# A nanobody against a LuxR family transcriptional regulator

The target is a LuxR family transcriptional regulator from Phascolarctobacterium succinatutens.

Target sequence: MEKAIEKKLESVDPDSYQMFIDNLATLTPKEEDIFNLYVQGCSTKDIISQLGITENTLKYHNKNIYSKLGVKTRKELLQYIELMRNAEH

Starting nanobody, numbered sequentially along the chain: QVQLVESGGGLVRTGGSLRLSCAASGSTSDINFFKWYRQAPGLQREWIATIFRHQPPQYASSVEGRFTGSRENEETVYLYLNNLEPEDTAVYYCEVFILRQAAFYWGQGTQVTVSS

All structures and binding outcomes here are computed predictions, not measurements.

## CDR3 and CDR2

Q: Would the swap F104E, in the binder's CDR3, hurt how it sticks to the target?

A: Yes, it is predicted to hurt badly. F104 lies against target V39, M84 and R85, and with glutamate there the complex cannot be modelled reliably. A charge probably suits this largely greasy patch poorly, even beside an arginine. The starting design remains the parent, the best so far and the base for each new candidate.

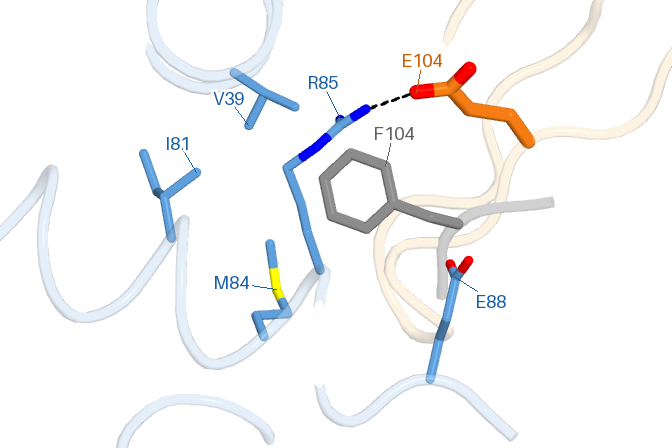
F104E near target V39, M84 and R85, with the old side chain gray, the new one orange and target residues blue. These views use one predicted model apiece and draw its polar contacts as dashes; the text follows the consensus of the predictions, so the two can differ.

Q: Is it correct to say that the candidate with Q55S in CDR2 and A103H in CDR3 outperforms the parent?

A: No, it is predicted to underperform. Binder Q55 only grazes target L37, Q50 and L51, and binder A103 has no consistent partner. The candidate's placement is uncertain, and these sparse contacts do not explain the loss or single out either swap.

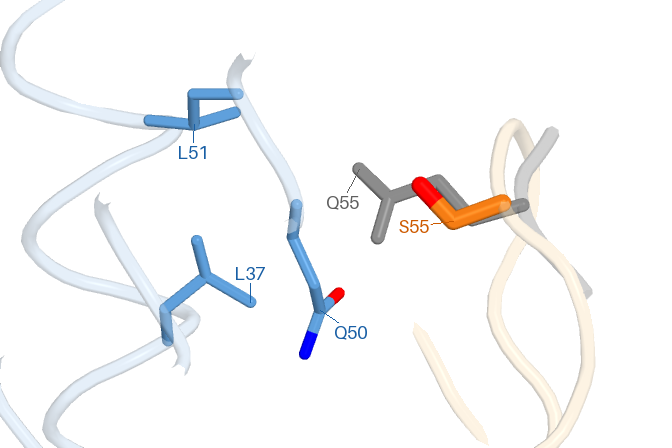
Q55S, overlaid on the parent's pose, near target L37, Q50 and L51.

## The surface around target Q40

Q: Could F33S, in CDR1, weaken the interaction?

A: Yes, it is expected to weaken it. The ring rests on target N36, V39 and Q40, whereas serine keeps only Q40, to which it hydrogen-bonds. Binder K35 gains a bond to the target's V39 backbone and binder F52 reaches target C42, but these apparently cannot make up for the lost packing.

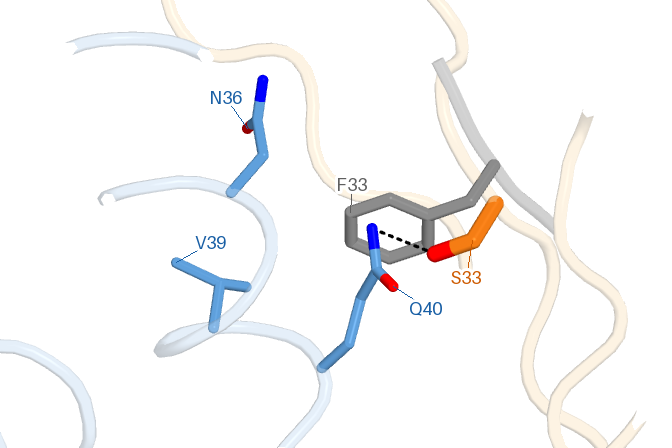
F33S beside target N36, V39 and Q40.

Q: Would T50N and F52L together, both in CDR2, hurt binding?

A: No, little effect is predicted, and the parent stays. Binder position 50 trades packing against target Q40 for a hydrogen bond to its backbone, while position 52 keeps Q40 but loses target L37. Binder K35 also stops packing against Q40, and binder Q44 meets target M1. The gains and losses may cancel.

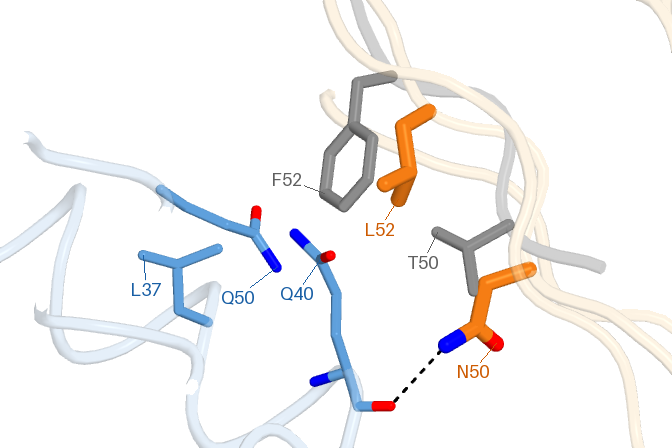
T50N and F52L near target L37, Q40 and Q50.

## CDR3 and CDR1

Q: Does the candidate with A102V, in CDR3, outperform the parent?

A: No, its predicted binding is weaker. The alanine sits against target I21, and the valine candidate has no dependable modelled position. A branched side chain may be too bulky here.

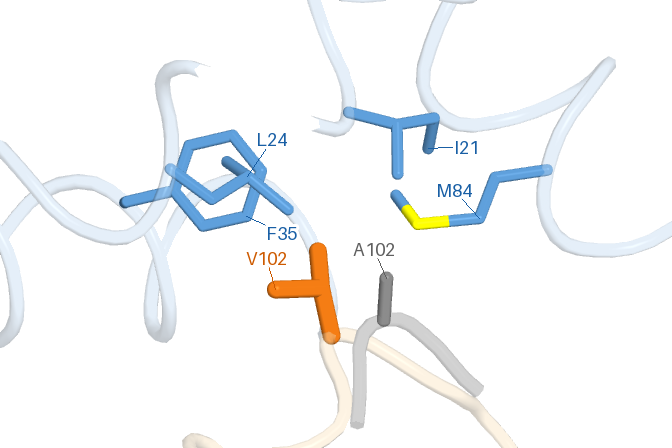
A102V, overlaid on the parent's pose, near target I21, L24, F35 and M84.

Q: Could F33L, in CDR1, weaken the interaction?

A: Unlikely; it is predicted to strengthen it, and this candidate becomes the parent. Leucine gives up target Q40 but, unlike serine, keeps N36 and V39, suggesting that packing on these two matters more. Elsewhere, binder H54 gains a hydrogen bond to target D33, and the binder's P56 backbone gains one to target Q50. Binder K35 loses its contacts with Q40.

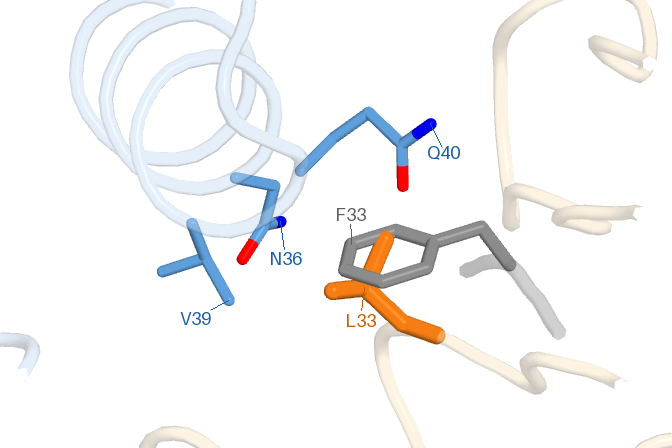
F33L beside target N36, V39 and Q40.

Q: Would A102R, in CDR3, hurt how the binder sticks?

A: Yes, it is predicted to hurt. In this parent, alanine touches target I21 and M84. Arginine keeps both, adds target L24 and hydrogen-bonds to the backbone of target I21 and D22, so the contacts alone do not explain the loss. Together with the valine result, it suggests a preference for a small residue.

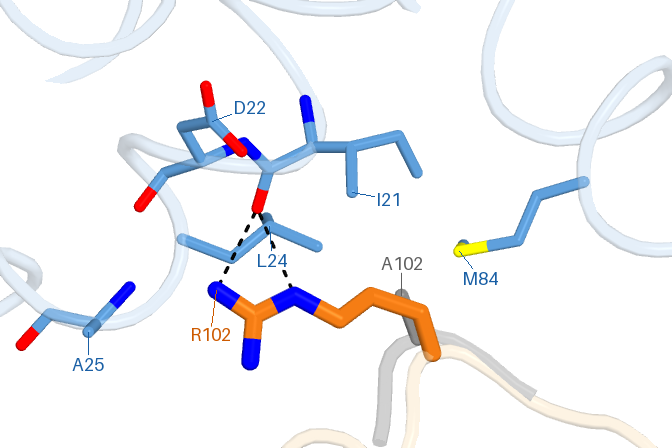
A102R among target I21, D22, L24 and M84.

## CDR3 along target F35, V39, M84 and R85

Q: Is it correct to say that the F97L candidate outperforms the parent?

A: No, predicted binding is on par, and the swap is not kept. Phenylalanine touches target F35, V39 and M84, while leucine reaches only V39. Binder Q55 and P56 also lose contacts with target Q50. New contacts may compensate: binder N32 hydrogen-bonds to target N36, binder F52 leans on that same residue, and framework W47 meets target Q40.

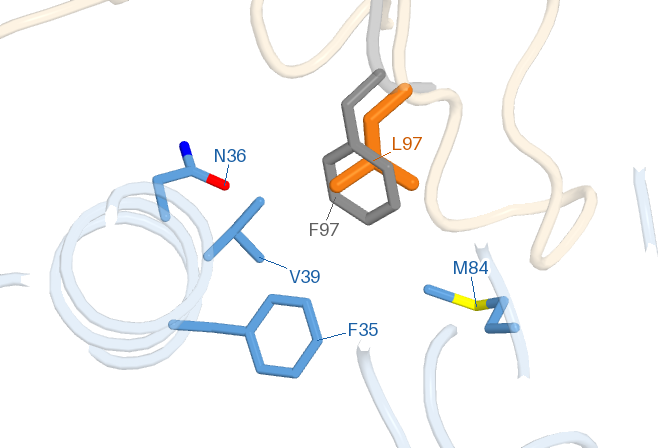
F97L near target F35, V39 and M84.

Q: Could E95W and L99M together weaken the interaction?

A: Yes, a large loss is predicted, with no reliable placement of the binder. In the parent, E95 forms a salt bridge with target R85, and L99 nestles against target L24, E32 and F35. Tryptophan cannot replace that charge pair, a plausible cause, though this candidate cannot separate the two swaps.

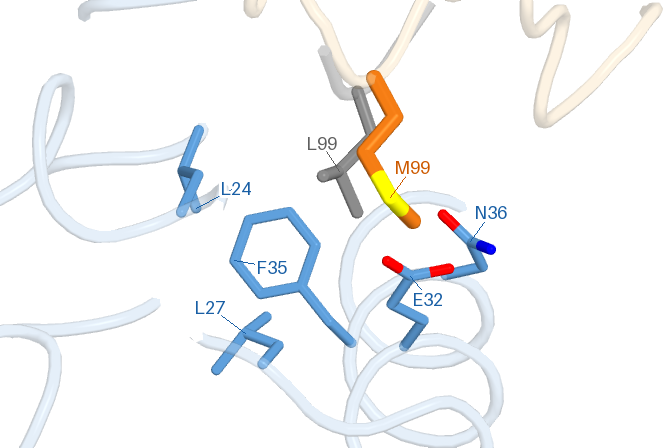
L99M, overlaid on the parent's pose, near target L24, E32 and F35.

Q: Would F104E hurt binding in the parent that carries F33L?

A: Yes, it is again predicted to hurt badly. The ring still covers target V39, M84 and R85 in this parent, and the glutamate candidate again finds no trustworthy arrangement.

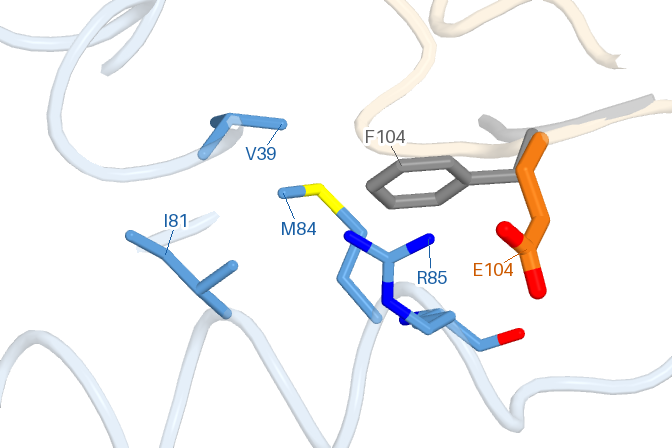
F104E, overlaid on the parent's pose, near target V39, M84 and R85.

Q: Does the F104V candidate outperform the parent?

A: No, it is predicted to fall far short. Valine loses target V39, M84 and R85 and touches E88 instead. Binder F97 also loses V39, and binder P56 its bond to target Q50. New CDR2 contacts, including a salt bridge from R53 to target E32, do not rescue it. Hydrophobicity alone seems insufficient at position 104, which probably needs the ring's reach.

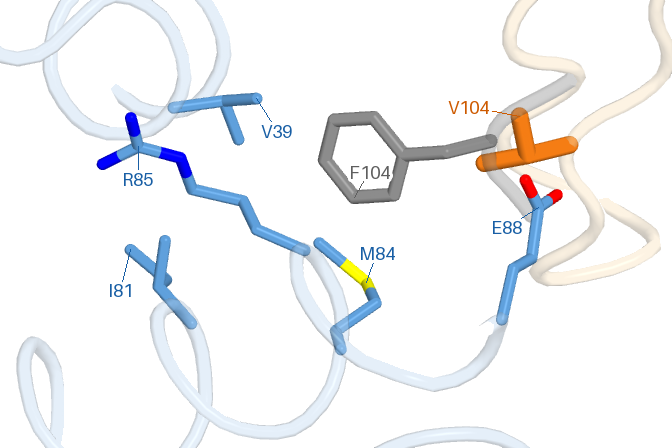
F104V near target V39, M84, R85 and E88.

Q: Could F97Y with Y105W weaken the interaction?

A: Yes, it is expected to weaken it greatly, and the modelled complex is uncertain. In the parent, F97 sits against target F35, V39 and M84, and Y105 against target H89. An added hydroxyl may fit the greasy site poorly, or the larger tryptophan may crowd its neighbours; neither swap is tested alone.

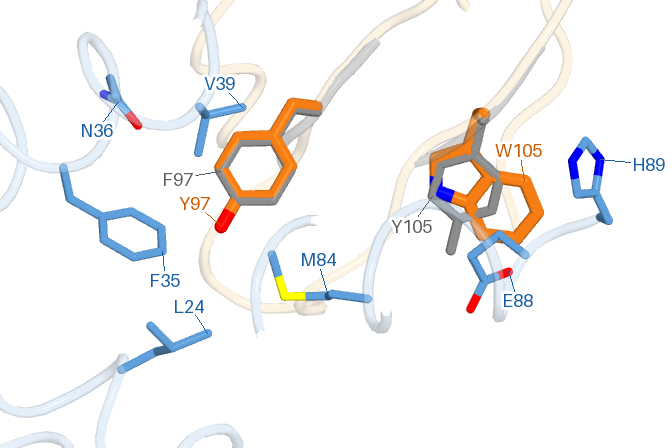
F97Y and Y105W near target F35, V39, M84 and H89.

Q: Would E95Y hurt how the binder sticks?

A: Yes, it is predicted to hurt severely. Tyrosine cannot form the salt bridge to target R85, and no convincing bound arrangement emerges. Both candidates with an aromatic residue here fare far worse, which points to lost charge, added bulk or both.

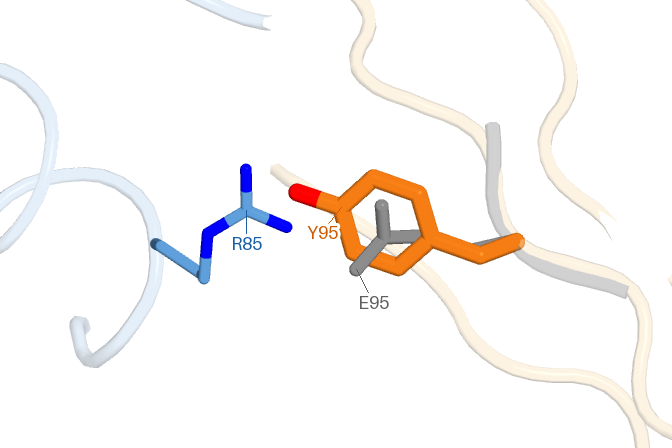
E95Y, overlaid on the parent's pose, beside target R85.

## CDR2 near target C42 and Q50

Q: Is it correct to say that the candidate with P56K and Q58M outperforms the parent?

A: Yes, it is predicted to bind better and becomes the parent. K56 keeps proline's backbone hydrogen bond to target Q50. M58 trades glutamine's hydrogen bond to target Q40 for packing against target C42, D46 and Q50, while binder W47 settles against Q40. Methionine's flexible, nonpolar chain may suit this surface, but the credit belongs to the pair.

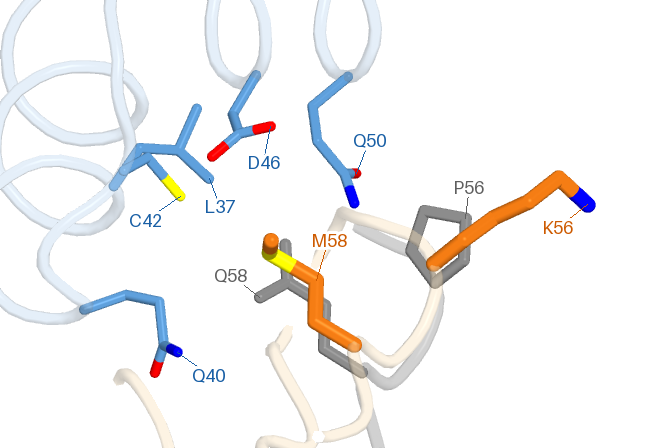
P56K and Q58M near target Q40, C42, D46 and Q50.

## The helix carrying target E32 and N36

Q: Could L99Y, in CDR3, weaken the interaction?

A: Yes, it is predicted to weaken it sharply. Tyrosine keeps leucine's contacts with target L24, E32 and F35 and adds a hydrogen bond to the L24 backbone, while binder N32 gains one to target E32. These contacts do not account for the drop, though the ring may be too large to fit comfortably.

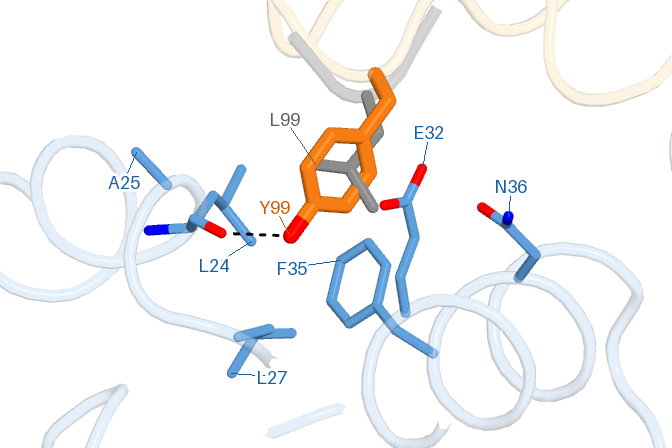
L99Y among target L24, E32 and F35.

Q: Would N32D, in CDR1, hurt binding?

A: No, it is actually predicted to help, and the swap is kept. The binder's asparagine simply rests against target N36, whereas aspartate also hydrogen-bonds to it. A carboxylate is a strong acceptor, which may improve the pairing without adding bulk.

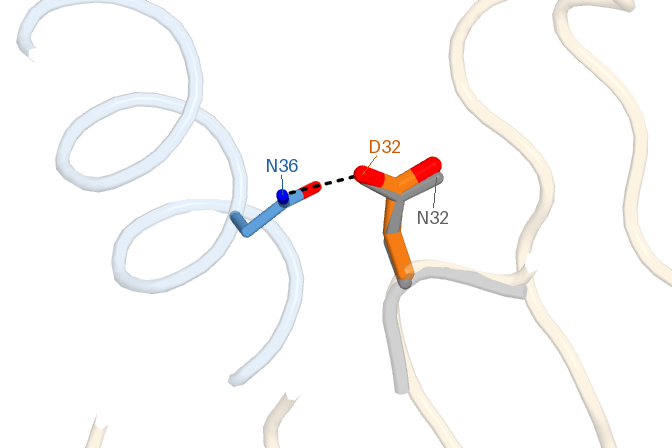
N32D beside target N36.

## The whole interface

The best design carries N32D, F33L, P56K and Q58M. It is predicted to bind far better than the start, with a confidently modelled interface.

Final sequence: QVQLVESGGGLVRTGGSLRLSCAASGSTSDIDLFKWYRQAPGLQREWIATIFRHQKPMYASSVEGRFTGSRENEETVYLYLNNLEPEDTAVYYCEVFILRQAAFYWGQGTQVTVSS

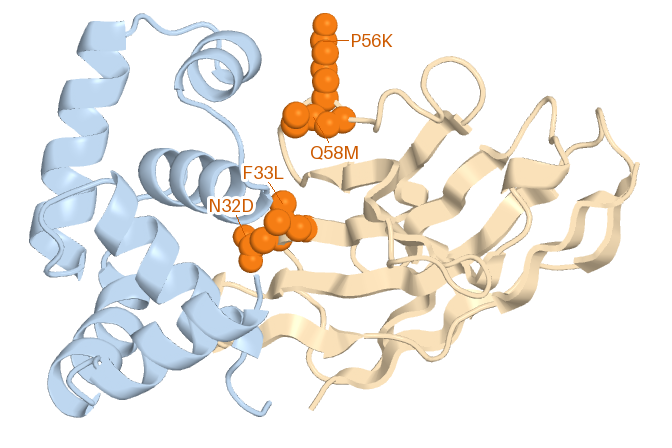
The final complex, with the target pale blue, the binder pale orange and side chains that differ from the start as orange spheres.

The predictions favor keeping the binder's CDR3 core: a large hydrophobic ring at 104 against target V39, M84 and R85, glutamate at 95 paired with R85, leucine at 99 and a small residue at 102. Position 97 accepts phenylalanine or leucine.

Around that core, they favor leucine at binder position 33 against target N36 and V39, aspartate at 32 bonding to N36, and K56 with M58 near target Q50 and C42. They disfavor glutamate or valine at 104, aromatic residues at 95, tyrosine at 99, larger side chains at 102 and serine at 33. Extra hydrogen bonds alone do not ensure better predicted binding; the side chain's size and packing also appear to have to suit the site.